Changing a nanobody against a Streptomyces STAS domain protein

Target, a STAS domain-containing protein from Streptomyces: MENPTNAGTDQVLETNEPRFCVVPRTDRGISILRLSGDLDLTTVPLLMEAVNAAVHAEGRQRIVFDCTGLAFCDSSGLNFFLQLHKDADRTDGFVLAHVGTSFQGLLDLTGADQALTVTPDVDAALARLGPETI

Starting nanobody: QVQLQESGGGLVQAGGSLRLSCAASGTINSKDVMGWYRQAPGKEREFVAAITRDGSTLYADSVKGRFTISRDNAKNTVYLQMNSLKPEDTAVYYCAVSKILNTIFDFEYYWGQGTQVTVSS

Co-folded model of the target and the binder:
């Protein structure tokens, strides 16, 4: 592994344009997970880790998935959200915010928009999830 | 079956740095996530950072900007560079591999033995 053009740098992708990134924050007691990049079979596991971390930190947790930076989501990514919806004990509810045209098209085609709640932005998602005085 | 060995823990002054390493033996698939958790005395184990094989990363809010996770896929080794350490970072740090089973919310976790990090003020 002494080829300077390929050695080591091909194996360490942490600092270059990652294919998928999740940036967590909390607002008014709700976890907001900002998604960037591609959500597919190989990147879904990182999103699962992010959800698990949010729930463990707070016990029961309401979640906004901020899709502003989500460039791509395939059937594996959609299946993640559908399974999360079906698992009623995992969260206190969640909303998809700022869904791009491609992902919206997938939601419409599959009918998943009948199960999943979508809002135009994070503020609307927060309003949808937490009207109560927490 | 995956076995994990951490190293690099120790005693350090506040503001200092440490680098943890975790070598995995066994098979690490493209869907497996490697990461770090920590447990301070009297507290629940908490998430610190995770990285996928393709370099996608996740950080707990409390460590973002101070800690950097990386991995060497050829060696099945994950690293945690910890800078600007604070006394509240004092904990046992555990390396973990999470494997997804058939359902997307069933994680099988494999844990290392842990390495102590102590940050003195």
């Amino acid at each position: 592994m002494e080829n300077p053009t390929n050695a080591g740098t091909d194996q360490v992708l942490e600092t270059n344009e990652p294919r998928f990134c999740v940036v967590p924050r909390t607002d008014r007691g709700i976890s907001i997970l900002r998604l960037s990049g591609d959500l597919d079979l190989t990147t879904v596991p990182l999103l699962m880790e992010a959800v698990n971390a949010a729930v463990h930190a707070e016990g029961r947790q309401r979640i906004v998935f901020d899709c502003t930076g989500l460039a791509f989501c395939d059937s594996s990514g959609l299946n993640f959200f559908l399974q999360l919806h079906k698992d009623a004990d995992r969260t206190d509810g969640f909303v998809l915010a700022h869904v791009g045209t491609s992902f919206q098209g997938l939601l419409d085609l599959t009918g998943a928009d009948q199960a999943l709640t979508v809002t135009p932005d994070v503020d609307a998602a927060l309003a949808r999830l937490g009207p109560e005085t927490i | 079956q995956v076995q994990l060995q951490e190293s690099g823990g120790g005693l350090v002054q506040a503001g200092g740095s440490l680098r943890l390493s975790c070598a995995a033996s066994g098979t690490i698939n493209s869907k497996d996530v490697m990461g770090w958790y920590r447990q301070a005395p009297g507290k629940e184990r908490e998430f610190v950072a995770a990285i996928t094989r393709d370099g996608s990363t996740l950080y707990a809010d409390s460590v973002k900007g101070r800690f950097t996770i990386s991995r060497d896929n050829a060696k099945n080794t994950v690293y945690l560079q910890m800078n600007s350490l604070k006394p509240e970072d004092t904990a046992v740090y555990y390396c973990a591999v999470s494997k997804i089973l058939n359902t997307i919310f069933d994680f099988e976790y494999y844990w290392g033995q842990g390495t102590q990090v102590t940050v003195s003020s």

The site centered on the target's helical stretch from T43 to H56, flanked by F80, Q83, L84 and R90 on one side and R19 through P24 on the other. The nanobody's CDR2 lay against the R19 side, its CDR3 reached toward F80, and its Y37, S98 and Y109 hydrogen bonded to target E49. Numbering is sequential along each chain, with no antibody scheme. All structures and binding changes here were computed, and none was checked by measurement.

Trial 1 tried T52S+S98M, which was predicted to make the nanobody a looser partner. Binder T52 in CDR2 had rested against target L46, and S98 in CDR3 had hydrogen bonded to target E49. The pair removed a methyl group from the first position and a hydroxyl from the second. The variant had no reliable placement, and either change could have been responsible.

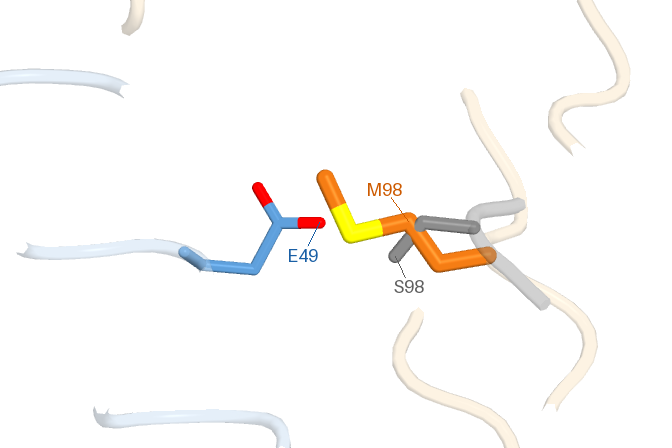
S98M near target E49, with the variant laid onto the earlier pose, the old side chain gray, the new one orange and target residues blue. Dashes in these pictures mark polar contacts in a single prediction; some don't hold up in repeat predictions, and the text doesn't count them.

In trial 2, the computed verdict on S56G+Y109E was reduced binding. Binder S56 in CDR2 had touched target F20 and hydrogen bonded to its backbone, while Y109 in CDR3 had bonded to target E49. No dependable pose emerged. A glutamate beside E49 could bring two negative charges together, although this pair alone could not establish the cause.

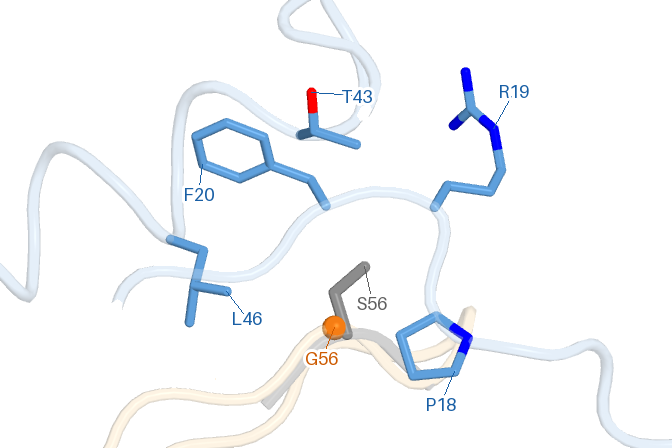
S56G with target P18, R19, F20, T43 and L46.

The D54S variant of trial 3 was predicted to bind the target worse. Binder D54 in CDR2 had formed a salt bridge with target R19, which a short, neutral serine cannot do. Losing it plausibly mattered in the starting design, but the variant's position was too uncertain to confirm that.

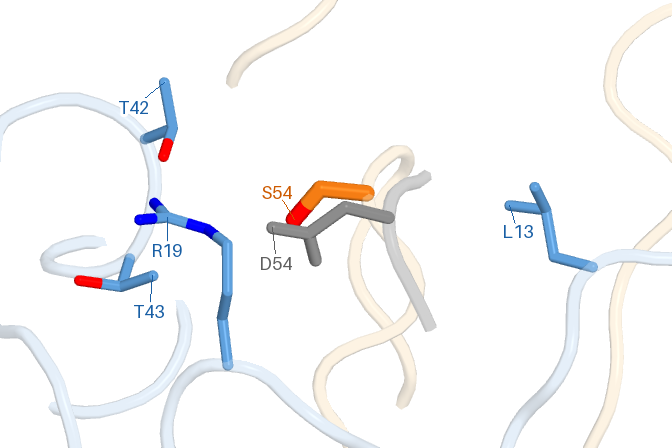
D54S with target L13, R19, T42 and T43.

Relative to the best design so far, still the starting one, S30G+L58V in trial 4 was expected to bind worse. Binder S30 in CDR1 had no consistent target contact, whereas L58 in CDR2 nestled among target V22, P24, L46, E49 and A50. The shorter valine may have underfilled that largely hydrophobic patch. With no trustworthy pose, an effect of glycine on CDR1 also remained possible.

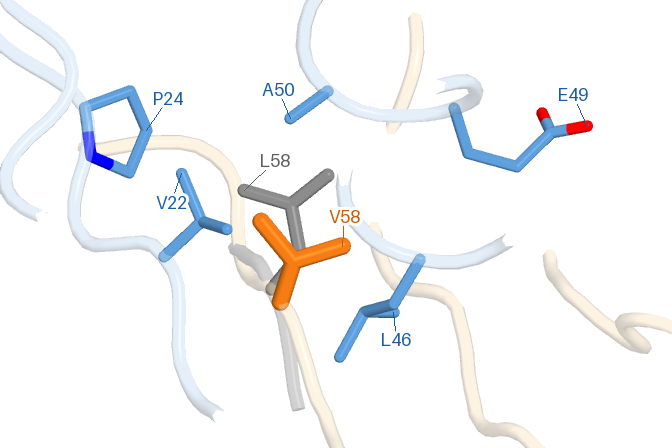
L58V with target V22, P24, L46, E49 and A50.

Trial 5 introduced S56G alone, and the target was predicted to find this nanobody a tighter partner. The hydrogen bond to target F20 disappeared, and the glycine only grazed target P18, F20 and L46. Elsewhere, binder K64 gained contact with target V23, while binder S70 left target E14 and binder I100 left target M48. These contacts did not clearly explain the gain, but the result pointed to Y109E as the liability in trial 2. S56G was carried forward.

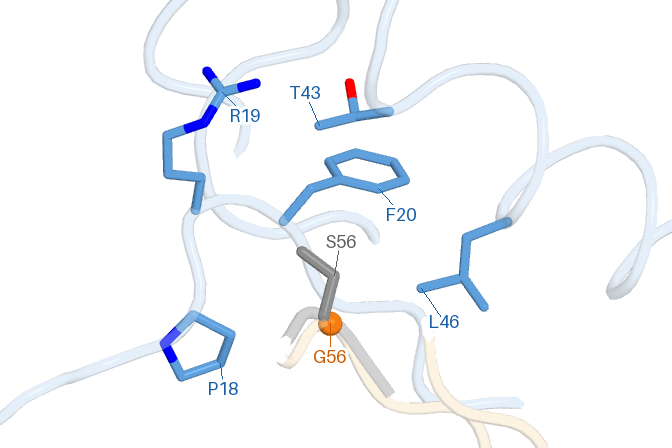
S56G with target P18, R19, F20, T43 and L46.

For trial 6, the predicted verdict on G56E+L58I was greatly reduced binding. The first change put a charge where glycine had skimmed target P18, F20 and L46. The second kept the size of binder L58 but moved its branch closer to the backbone, which may have fitted poorly between target V22 and L46. The variant could not be placed with confidence, and the two effects were not separated.

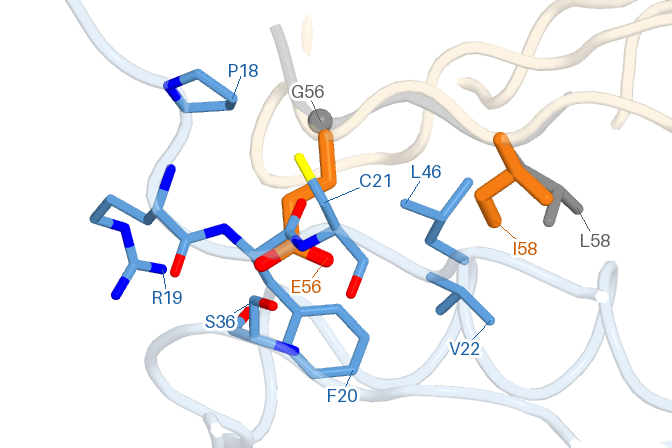
G56E+L58I laid onto the earlier pose, with target residues including P18, F20, V22 and L46.

In trial 7, the V33S+G55F variant was modelled as binding far worse. Binder V33 in CDR1 had sat against target P45 and E49, and G55 in CDR2 had just brushed target P18. Serine offers less nonpolar surface than valine, and phenylalanine could strain a loop that relied on glycine. Both explanations stayed tentative, since no clear pose was found.

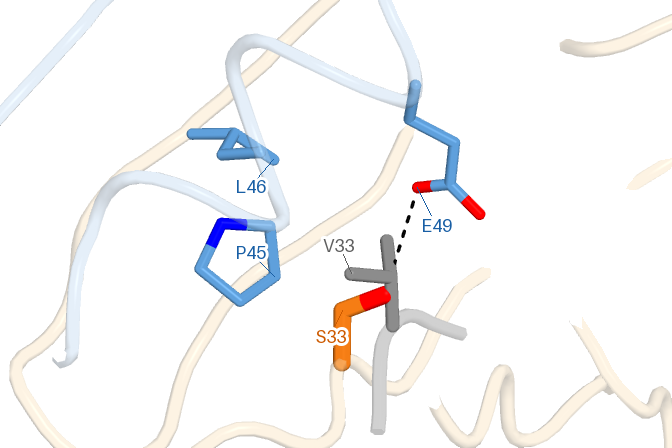
V33S with target P45, L46 and E49.

Compared with the best design so far, A50I+Y59M in trial 8 was expected to bind far worse. Both CDR2 residues had made only glancing contact, binder A50 with target L46 and binder Y59 with target V22 and P24. Isoleucine may have crowded the interface, or losing the tyrosine may have disturbed the nanobody itself. The old contacts explained little, and the new ones were uncertain.

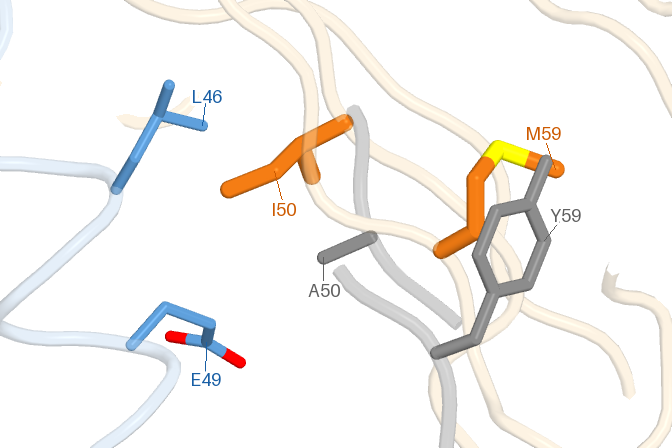
A50I+Y59M with target L46 and E49.

Trial 9 put S98M+F107Y into CDR3, and the prediction was a much tighter partner for the target. Binder M98 gave up the serine's hydrogen bond to target E49 and instead lay against target P45, M48 and E49. Binder Y107 kept the phenylalanine's contact with target M48 and added hydrogen bonds to target N52 and R90. Binder F47 and Y109 also settled against E49, and binder V33 reached target L46, although binder I104 lost target Q83.

Methionine seemed suited to the nonpolar surface of the helix, and the tyrosine hydroxyl to its polar edge, but neither change was tested alone. Both were carried forward. Since S98M was acceptable here, T52S became the likelier problem in trial 1, albeit in a different background.

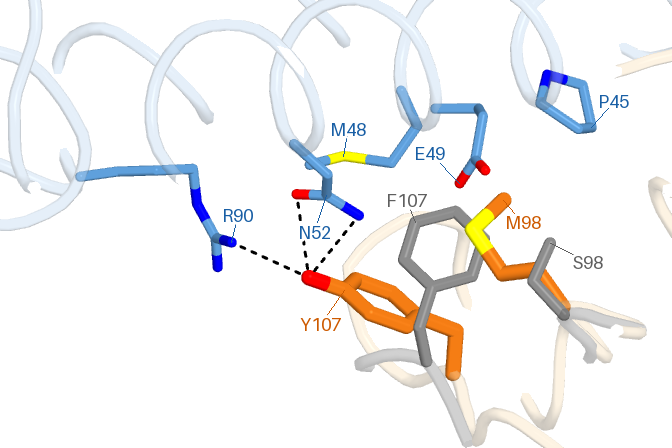
S98M+F107Y with target P45, M48, E49, N52 and R90.

The computed verdict on G56Y+T57I, in trial 10, was reduced binding. Binder Y56 lay against target R19, F20 and T43, making fuller contact than glycine had. However, binder T57 had shared a backbone-to-backbone hydrogen bond with target V22, and I57 merely grazed target L46. The pose shifted, and binder V33 lost L46. The new contacts may not have made up for that displacement, whichever change caused it.

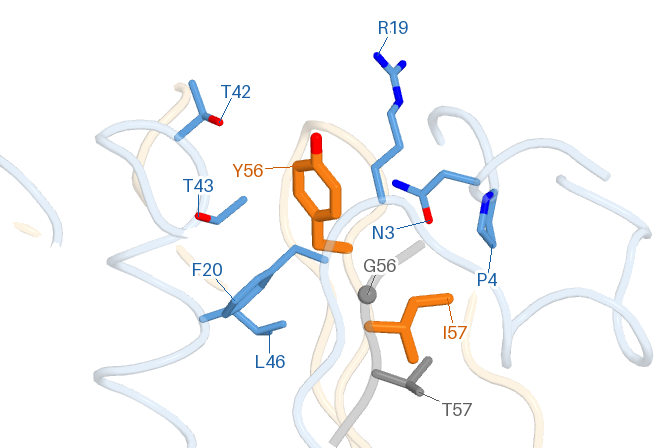
G56Y+T57I with target residues including R19, F20, T43 and L46.

The G56S variant in trial 11 was predicted to bind worse. Restoring serine replaced the glycine's light touches on target P18, F20, C21 and L46 with the original F20 contact and backbone hydrogen bond. The contacts alone did not account for the loss, but it agreed with trial 5. An extra hydrogen bond need not help, perhaps because both partners must give up water to form it.

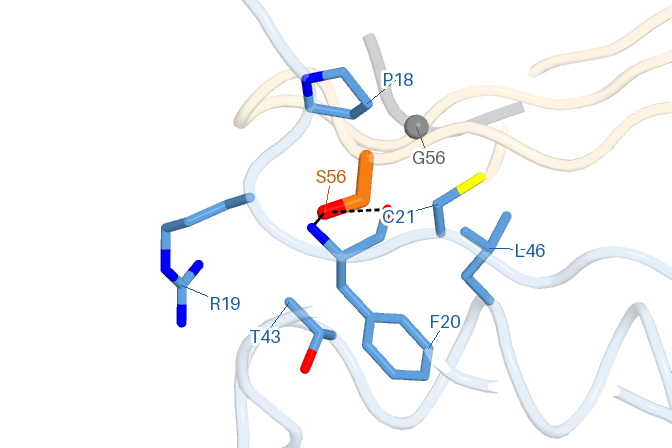
G56S with target P18, R19, F20, C21, T43 and L46.

Against the best design so far, D54N+G56L in trial 12 was expected to bind better. Binder D54 by then touched target R19 without a salt bridge, and N54 made no consistent contact. Binder L56 reached target T43, where glycine had only skimmed the nearby surface. Binder A50 gained target E49, while binder V33 lost target L46 and binder T57 lost its backbone bond to target V22.

Leucine may have supplied useful nonpolar contact, and the charge at position 54 may have mattered less than it did in trial 3. The credit could not be divided, and both changes were carried forward.

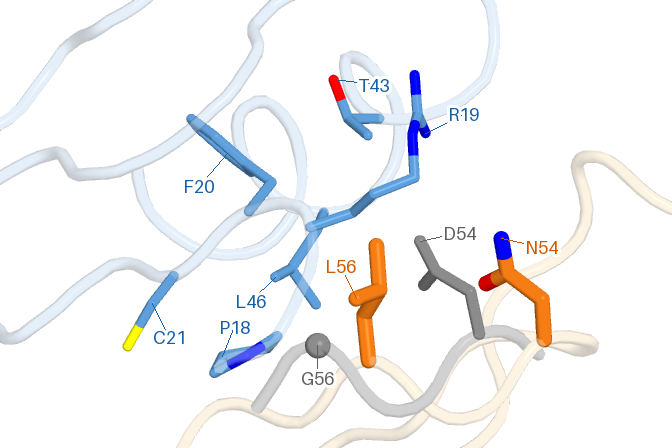
D54N+G56L with target residues including R19, F20, T43 and L46.

With Y59E+Y109D in trial 13, the target was predicted to find the nanobody a much looser partner. Binder Y59 had only brushed target P24, but Y109 had leaned on target E49 and hydrogen bonded to both E49 and N52. Aspartate is much shorter and would be repelled by E49, echoing trial 2. This remained an inference, because the pose was unresolved and Y59E could also have contributed.

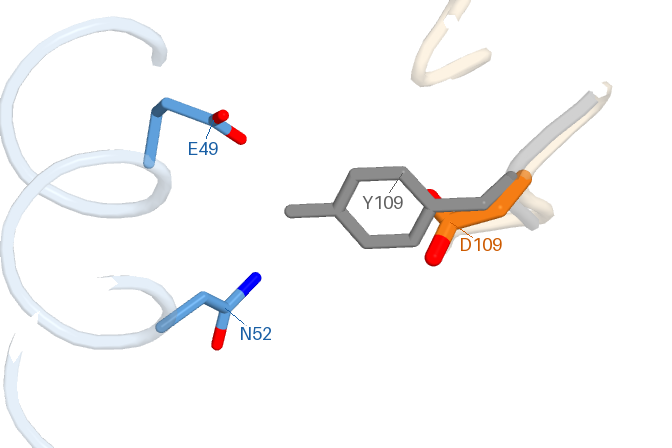
Y109D laid onto the earlier pose, with target E49 and N52.

In trial 14, the predicted verdict on L58Y was sharply reduced binding. Binder L58 had fitted among target V22, P24, L46, E49 and A50, and the tyrosine variant found no convincing pose. Its large, rigid ring probably did not fit there. Together with the valine and isoleucine variants, each paired with another change, this suggested a preference for leucine's size and shape.

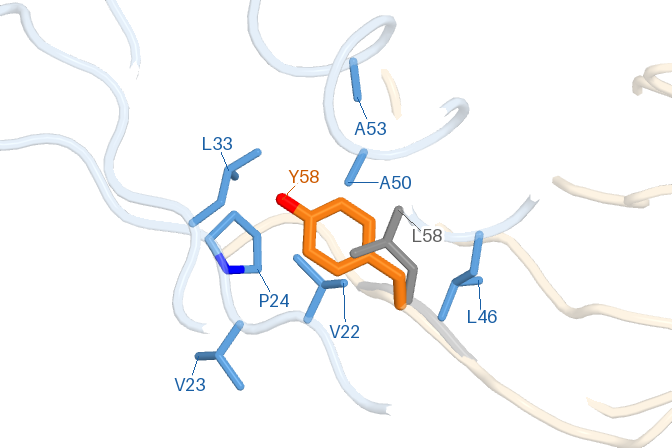
L58Y laid onto the earlier pose, with target residues including V22, P24, L46 and A50.

The L56Y+F105I variant of trial 15 was computed to bind worse. Binder F105 in CDR3 had sat among target M48, F80, Q83, L84 and R90, whereas I105 only grazed target P18. Binder residue 56 moved from target T43 to M48, N52 and R90, so the nanobody had adopted a different pose. Losing the phenylalanine anchor could explain the move, though the new tyrosine might also have favored it.

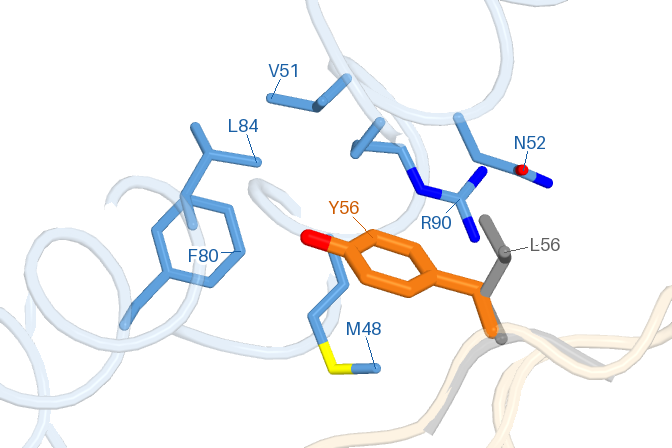
L56Y with target residues including M48, N52 and R90, with the old binder laid onto the new pose.

The best design overall came from trial 12 and carried D54N+S56L+S98M+F107Y relative to the start. It was predicted to bind far better than the starting nanobody, with a confidently modelled interface.

Final nanobody: QVQLQESGGGLVQAGGSLRLSCAASGTINSKDVMGWYRQAPGKEREFVAAITRNGLTLYADSVKGRFTISRDNAKNTVYLQMNSLKPEDTAVYYCAVMKILNTIFDYEYYWGQGTQVTVSS

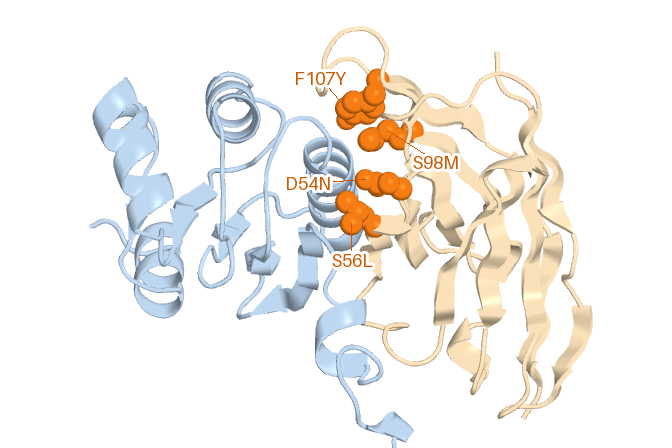
The final complex, with the target pale blue, the binder pale orange and the side chains that differ from the start as orange spheres.

Overall, the predictions favored nonpolar coverage of the target's central helix, with neutral hydrogen bonding groups at its polar residues. In CDR3, that meant M98, I104 and F105 around target M48, with the latter two reaching target F80. It also meant Y107 bonding to target N52 and R90, and Y109 joining framework Y37 at target E49. Binder V33 and T52 covered target P45 and L46, and L58 filled the patch by target V22 and P24. At binder position 56, glycine was preferred to serine, and leucine did better still when paired with N54.

The predictions argued against a tyrosine at 58, a serine at 56 and, in the starting design, a serine at 54. Less directly, since these changes came in pairs, they disfavored acidic residues at 109, valine or isoleucine at 58, tyrosine at 56, and smaller side chains at 33, 52 and 105.